Nanobody variants against a DsrH family protein from Methanothrix

The site on this DsrH family protein from Methanothrix posed two chemical problems. A helix presented nonpolar side chains that needed covering, while the strand beside it offered backbone groups that needed hydrogen-bond partners. All structures and changes in binding described here were computed, not measured.

Target sequence: MSSVFILTKPPGNPRAELCLRMLSRNFRLYLLGDGVYNILSGCLGGAEGEIFAFTQDLRERGVSAAGIKELDDYSVMVDDIMDAGSVFAF

Starting nanobody sequence: QVQLVETGGGLVQAGGSLRLSCATSGFSGDFLLEGWYRQAPGKERELVASIIDGGYLNYADSVKGRFTISRDNAKNTISLEMNSLKPDDTAVYYCNIITLGPRAENNWGQGTQVTVSS

Here is the predicted structure of the unmutated complex.
């Protein structure tokens, strides 16, 4: 069972750093709002989990998905949160 | 401690309107999700509408254009305005909050019945 992580803070924010340290194995990570800036820092490479970002958040901030799975609908994240065994939000 | 109190349910004729309110208290910190779910007899609970990270609005396809979710920070309430109601909207409606933090806390209200007669 995967843990679901939601990251709303940009790189350098202490909560973003904590979130990234907690990613161990078999995670699903949603980058929401300013969280999409973490794509640019390169800290997400080599992770064993799934990483998602939203089209609206990317477009508003001028950030390319750079191979991260791009979603155009928040409903997937909401359903995942409701079904998850563990949820961590930053 | 934390509380969620739903009000505004009741019986209404098809085509009518209702406004549900969820009074929130006892929460510390910011909300990740604030929303309304519903469960009809014999069906699984389903998302109706949510406010994500304090600003992004999300609606189930079946209610788009008819329902509006909003938050009043001054009154600490989350509201669901329901217009053009249909018998298929009949369900128990639940308020839900998920808080930000190292381990998000999932909080549910007790529910309020909405019955839409034809």
């Amino acid at each position: 069972m995967s843990s679901v992580f939601i990251l709303t803070k940009p790189p350098g924010n202490p909560r973003a750093e904590l979130c990234l340290r907690m990613l161990s194995r078999n995670f699903r990570l949603y980058l929401l709002g300013d969280g999409v800036y973490n794509i640019l820092s390169g800290c997400l490479g080599g992770a064993e989990g799934e990483i998602f970002a939203f089209t609206q958040d990317l477009r508003e901030r001028g950030v390319s998905a750079a191979g991260i799975k791009e979603l155009d609908d928040y409903s997937v994240m909401v359903d995942d949160i409701m079904d998850a065994g563990s949820v961590f939000a930053f | 401690q934390v509380q969620l109190v739903e009000t505004g349910g009741g019986l209404v004729q098809a085509g009518g309107s209702l406004r549900l309110s969820c009074a929130t208290s006892g929460f510390s910190g910011d909300f990740l999700l604030e929303g309304w779910y519903r469960q009809a007899p014999g069906k699984e609970r389903e998302l109706v509408a949510s406010i994500i990270d304090g600003g992004y609005l999300n609606y189930a396809d079946s209610v788009k254009g008819r329902f509006t979710i909003s938050r009043d920070n001054a009154k600490n309430t989350i509201s669901l305005e329901m217009n053009s109601l249909k018998p298929d909207d009949t369900a128990v409606y639940y308020c839900n909050i998920i808080t930000l933090g190292p381990r998000a806390e999932n909080n549910w209200g007790q529910g309020t019945q909405v019955t839409v007669s034809s």

Numbering runs sequentially along each chain, not by an antibody convention. In the starting model, binder residues Leu33, Tyr37, Leu47, Ile52, Ile98 and Trp108 covered the target helix around Val78, Ile81 and Met82. The binder's CDR2 loop lay against target Tyr74, and its CDR3 loop made backbone hydrogen bonds to target Val87 and Ala89. This design served as the first working design, and every edit below was made in the binder.

(1) With asparagine 58 to histidine and alanine 104 to lysine, the predicted hold on the target tightened greatly. In CDR2, Asn58 had touched target Tyr74 and hydrogen-bonded to Ser75; His58 lost that bond but packed against Asp73, Tyr74 and Ser75. In CDR3, Lys104 exchanged alanine's backbone pairing with target Val87 for hydrogen bonds to the backbone of Ile81, Met82 and Ala84. These lie where the helix ends, and the free carbonyls at such an end suit a positive amine. The pose shifted, adding nonpolar contacts with target Ile81 and Met82. Both edits entered the working design, though their contributions were not separated.

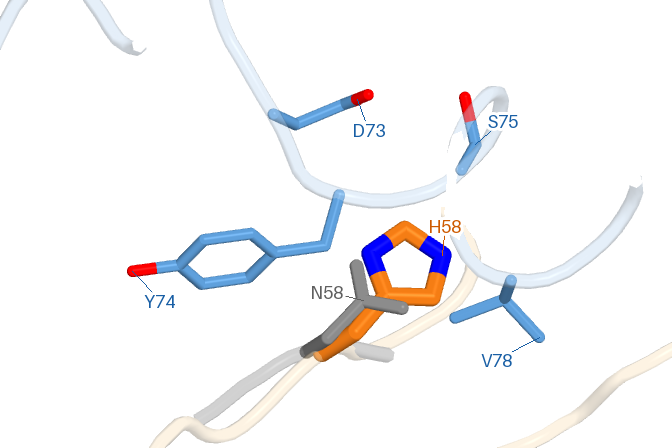
Asparagine 58 to histidine near target Asp73, Tyr74 and Ser75, with the old side chain gray, the new one orange and the target's residues blue. Each close-up shows one of several predicted models, with close polar atoms joined by dashes; the description keeps to bonds found in a majority of the models.

(2) Tyrosine 56 to phenylalanine was predicted to be affinity-neutral. The CDR2 ring kept its contacts with target Leu32 and Tyr74 and added Thr8 and Gly33, suggesting that the hydroxyl contributed little. Tyr56 was retained.

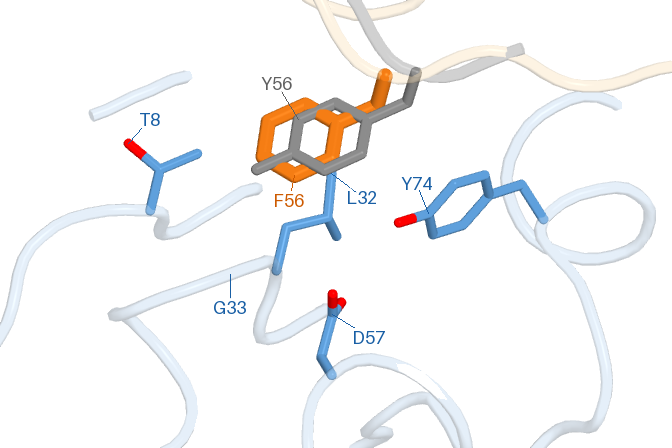
Tyrosine 56 to phenylalanine among target Thr8, Leu32, Gly33 and Tyr74.

(3) For glycine 55 to proline with lysine 104 to alanine, the computed verdict was strongly destabilizing for binding. The variant could not be placed reliably on the target. Alanine lacks the amine that had bonded to the helix end, and proline may have strained CDR2, where Gly55 had made no lasting contact. Neither edit was kept.

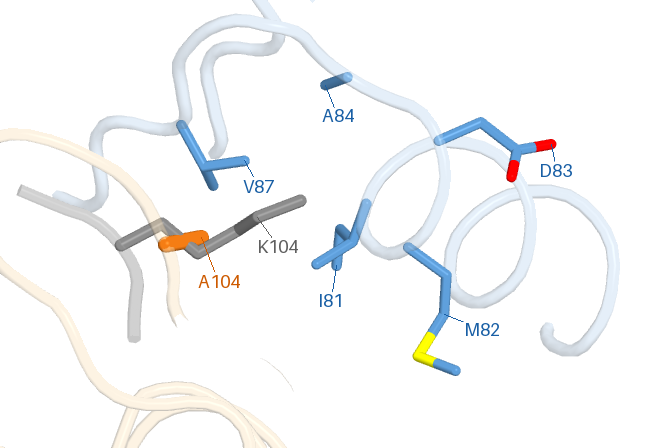
Lysine 104 to alanine near target Ile81, Met82 and Ala84.

(4) With isoleucine 98 to valine and leucine 100 to proline, the modelled hold tightened. Both CDR3 positions kept their target partners, Ile81 and Met82 for Val98 and Val87 for Pro100. The gains lay further along the loop: binder Gly101 paired with the backbone of target Val87, and binder Pro102 hydrogen-bonded through its backbone to Ser86 and packed against Phe88. Proline's rigidity may have shaped the loop to follow the strand, although neither edit was tested alone. Both joined the working design.

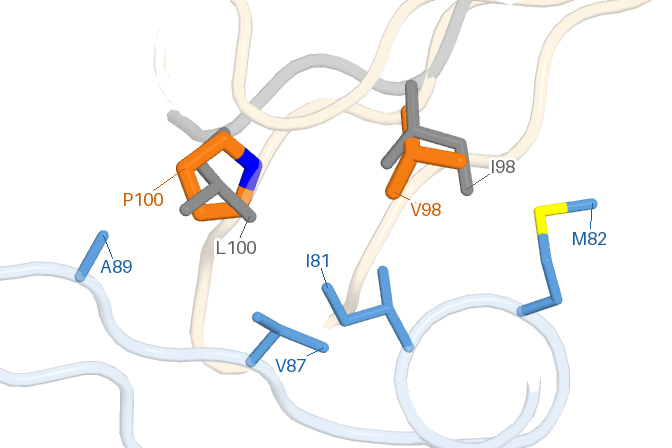
Isoleucine 98 to valine and leucine 100 to proline beside target Ile81, Met82 and Val87.

(5) Histidine 58 to arginine with glycine 101 to serine was strongly affinity-reducing in the prediction. Of histidine's three target partners, Arg58 kept only Tyr74. Ser101 preserved the backbone pairing with target Val87 and added a side-chain hydrogen bond to it, but binder Pro102 lost Ser86 and Phe88, and binder Leu47 lost Val78. This variant alone could not show which edit was responsible, and both were dropped.

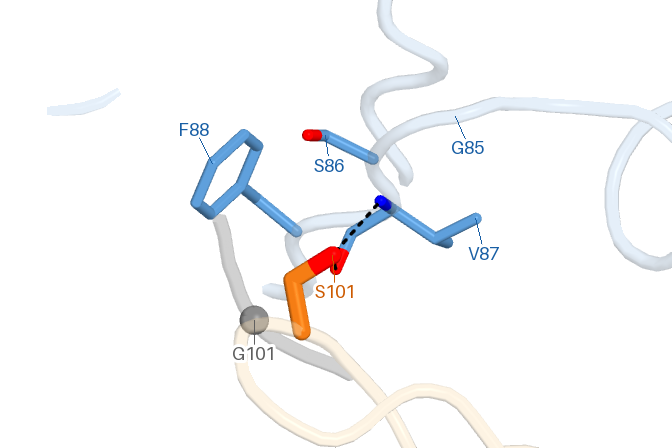
Glycine 101 to serine beside target Ser86, Val87 and Phe88.

(6) The computed verdict on glycine 101 to valine was strongly destabilizing for binding. Val101 still paired with target Val87 and now touched Phe88, but the backbone bonds from binder Pro102 to target Ser86 and from binder Lys104 to target Gly85 disappeared. A branched side chain may have fitted poorly where the loop met the strand. Gly101 stayed.

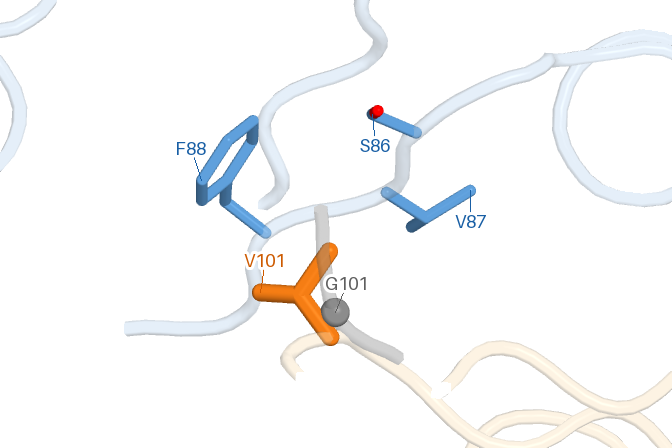
Glycine 101 to valine beside target Ser86, Val87 and Phe88.

(7) With lysine 104 to aspartate, the predicted hold loosened greatly. Lysine had bonded to the helix end and packed against target Ala84 and Val87, whereas aspartate made no persistent contact. The pose shifted, and binder Pro102 left target Ser86 and Phe88. A short, negative side chain cannot donate hydrogen bonds to carbonyls and was probably repelled by them. Lys104 was retained.

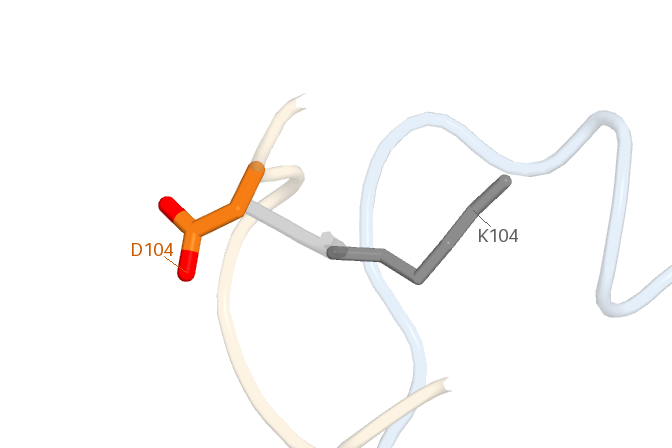
Lysine 104 to aspartate, with the old binder laid onto the new pose and no target residue close enough to draw.

(8) Leucine 33 to tyrosine was predicted to be affinity-reducing. This CDR1 position still touched target Val78, Ile81 and Met82, but binder Leu47 lost Val78. The larger ring may have disturbed neighbouring packing on the helix, and the edit was discarded.

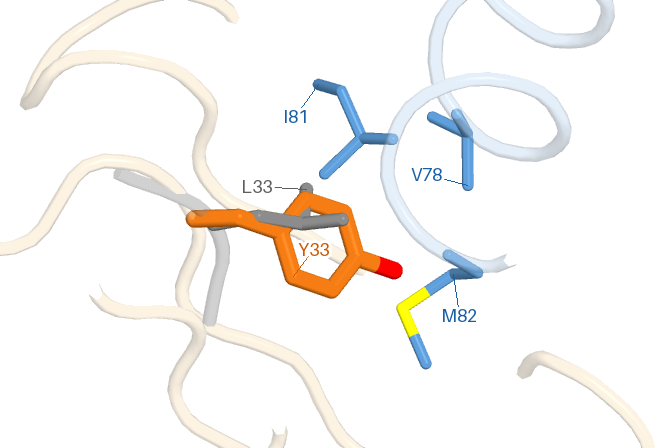
Leucine 33 to tyrosine against target Val78, Ile81 and Met82.

(9) Histidine 58 to lysine with lysine 104 to alanine was computed to be strongly destabilizing for binding. No dependable pose emerged. The edits removed both the ring lying against target Asp73, Tyr74 and Ser75 and the amine at the helix end, so either loss could have contributed. Neither edit was kept.

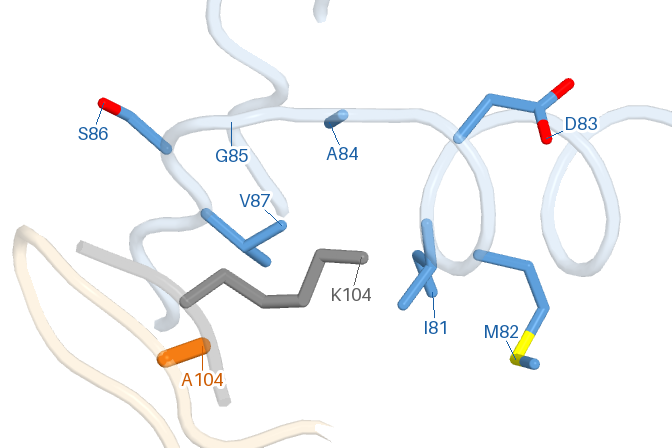
Lysine 104 to alanine near target Ile81, Met82 and Ala84, with the variant laid onto the earlier design's pose.

(10) With leucine 32 to threonine and serine 50 to threonine, the modelled hold was essentially unchanged. In CDR1, Thr32 gave up leucine's contacts with target Ile6, Ile81 and Val87, while Thr50 in CDR2, like serine, only grazed Val78. Binder Leu47 also lost Val78. The contacts did not explain why these losses cost so little. The working design stayed as it was.

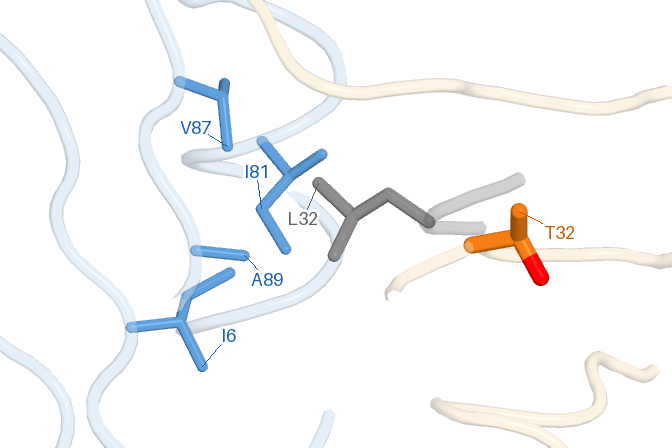
Leucine 32 to threonine near target Ile6, Ile81 and Val87.

(11) Leucine 33 to tyrosine with lysine 104 to glycine was strongly affinity-reducing in the model, which found no trustworthy pose. Tyr33 alone had been less damaging, so removing lysine's bonds to the helix end, or making CDR3 more flexible, probably added to the loss. Both edits were dropped.

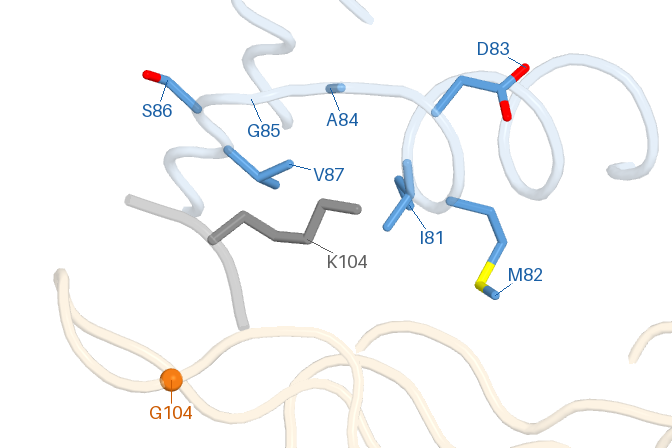
Lysine 104 to glycine near target Ile81, Met82 and Ala84, with the variant laid onto the earlier design's pose.

(12) The computed verdict on serine 50 to glycine was neutral for binding. Only a marginal contact with target Val78 disappeared, consistent with a minor role for this side chain. Ser50 stayed.

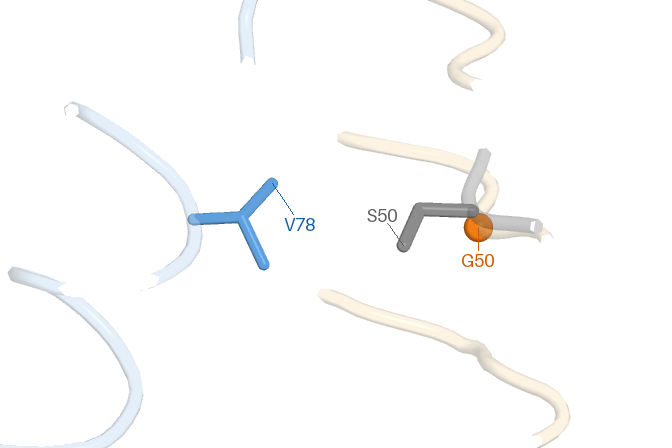
Serine 50 to glycine near target Val78.

(13) With leucine 33 to tryptophan, the predicted hold loosened greatly. Trp33 kept target Val78 but lost Ile81 and Met82. In CDR2, binder Ile52, Tyr56 and His58 lost target Val78, Tyr74 and Ser75, respectively, although Tyr56 gained Gly33. The decline from leucine through tyrosine to tryptophan suggested that space against the helix was limited. Leu33 was retained.

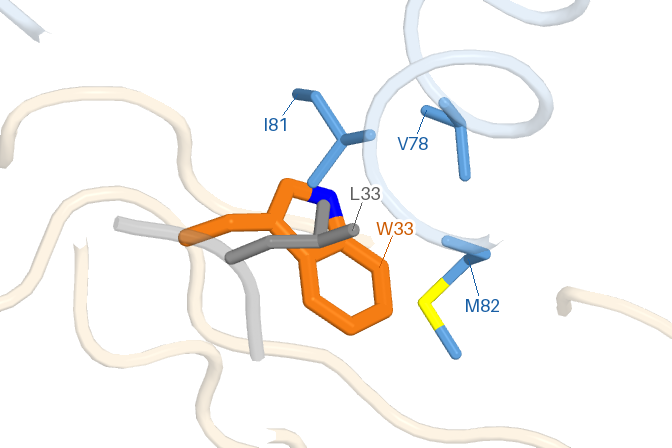
Leucine 33 to tryptophan beside target Val78, Ile81 and Met82.

(14) Glycine 101 to serine, on its own, was predicted to be affinity-neutral. Ser101 touched target Phe88 and added a hydrogen bond to the Val87 backbone, perhaps offsetting the loss of the same two backbone bonds that valine had disrupted and of binder Pro102's packing on Phe88. This result pointed to Arg58, alone or in combination, as the liability in variant 5. Gly101 stayed.

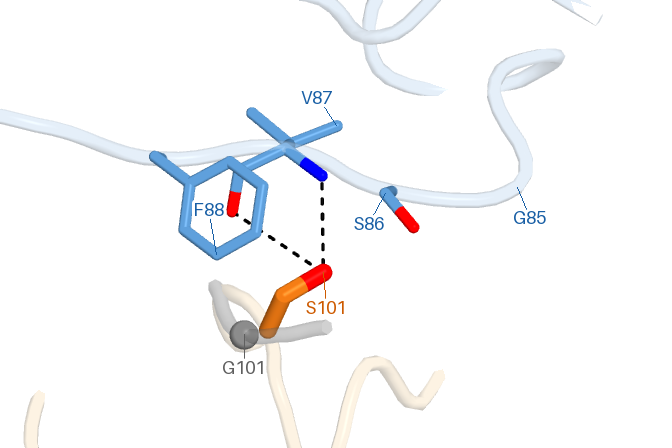
Glycine 101 to serine alongside target Gly85, Ser86, Val87 and Phe88.

(15) Proline 100 to alanine with lysine 104 to alanine was computed to be destabilizing for binding. Ala100 barely reached target Val87. Ala104 kept the backbone bond to Gly85 and the contact with Val87 but lost the bonds to the helix end, while binder Asn106 gained a contact with Met82. Because a pose survived without lysine here, the accompanying edits probably contributed in variants 3 and 9. Neither edit was kept.

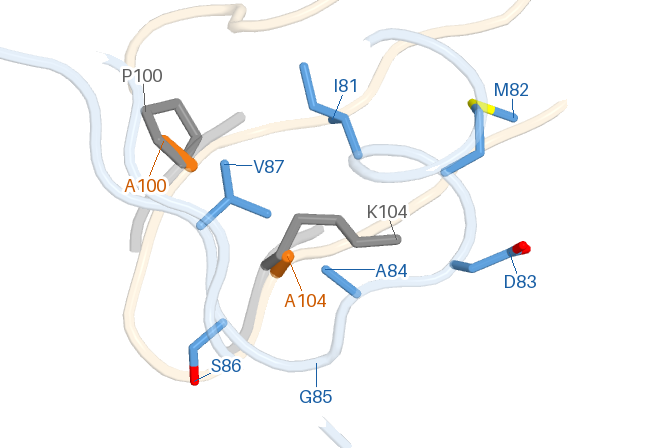
Lysine 104 to alanine and proline 100 to alanine near target Ile81, Met82, Ala84 and Val87.

(16) With glycine 55 to glutamate, the predicted hold tightened. Neither residue at this CDR2 position made steady contact with the target, so the contacts offered no explanation. Glu55 entered the working design.

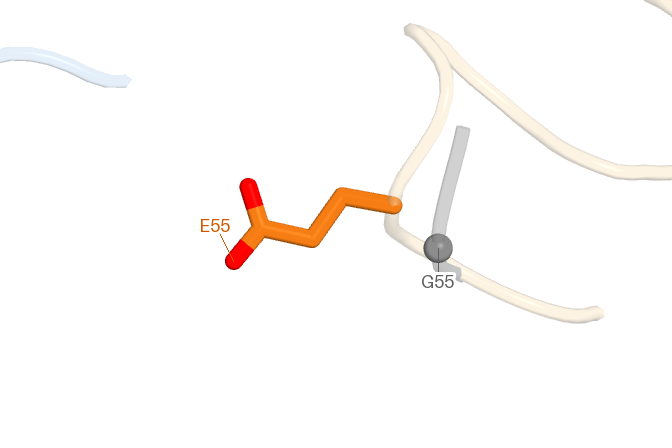
Glycine 55 to glutamate, with no target residue close enough to draw.

The best design overall was variant 16, which carried Glu55, His58, Val98, Pro100 and Lys104. Its interface was modelled with confidence, and it was predicted to bind far better than the starting nanobody.

Final sequence: QVQLVETGGGLVQAGGSLRLSCATSGFSGDFLLEGWYRQAPGKERELVASIIDGEYLHYADSVKGRFTISRDNAKNTISLEMNSLKPDDTAVYYCNIVTPGPRKENNWGQGTQVTVSS

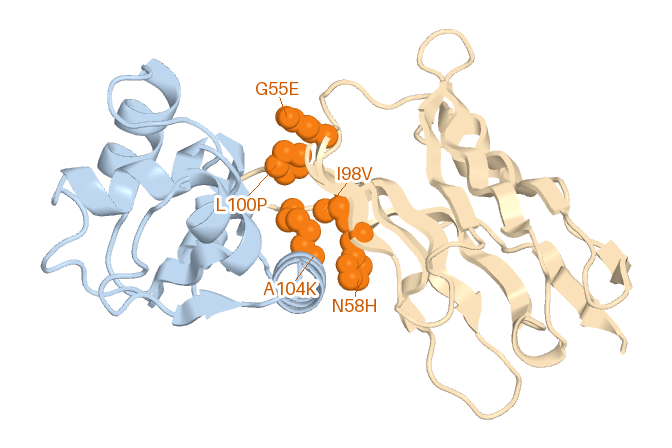
The whole final complex, with the target pale blue, the binder pale orange and side chains that differ from the start as orange spheres.

For this target, the predictions favored nonpolar cover of helix residues Val78, Ile81 and Met82, with leucine at binder position 33 rather than a bulky aromatic. They favored lysine at binder position 104, donating hydrogen bonds to the helix end; aspartate was strongly disfavored, and every variant lacking lysine there fell below the working design. Around target Tyr74, they favored histidine at binder position 58, with arginine and lysine appearing only in much poorer double variants, and accepted tyrosine or phenylalanine at 56. Along target Gly85 to Phe88, they favored backbone pairing by a CDR3 carrying Val98, Pro100 and Pro102, with glycine or serine, but not valine, at 101. Binder positions 32 and 50 tolerated the small residues tried, and glutamate was preferred at 55 for reasons the contacts did not reveal.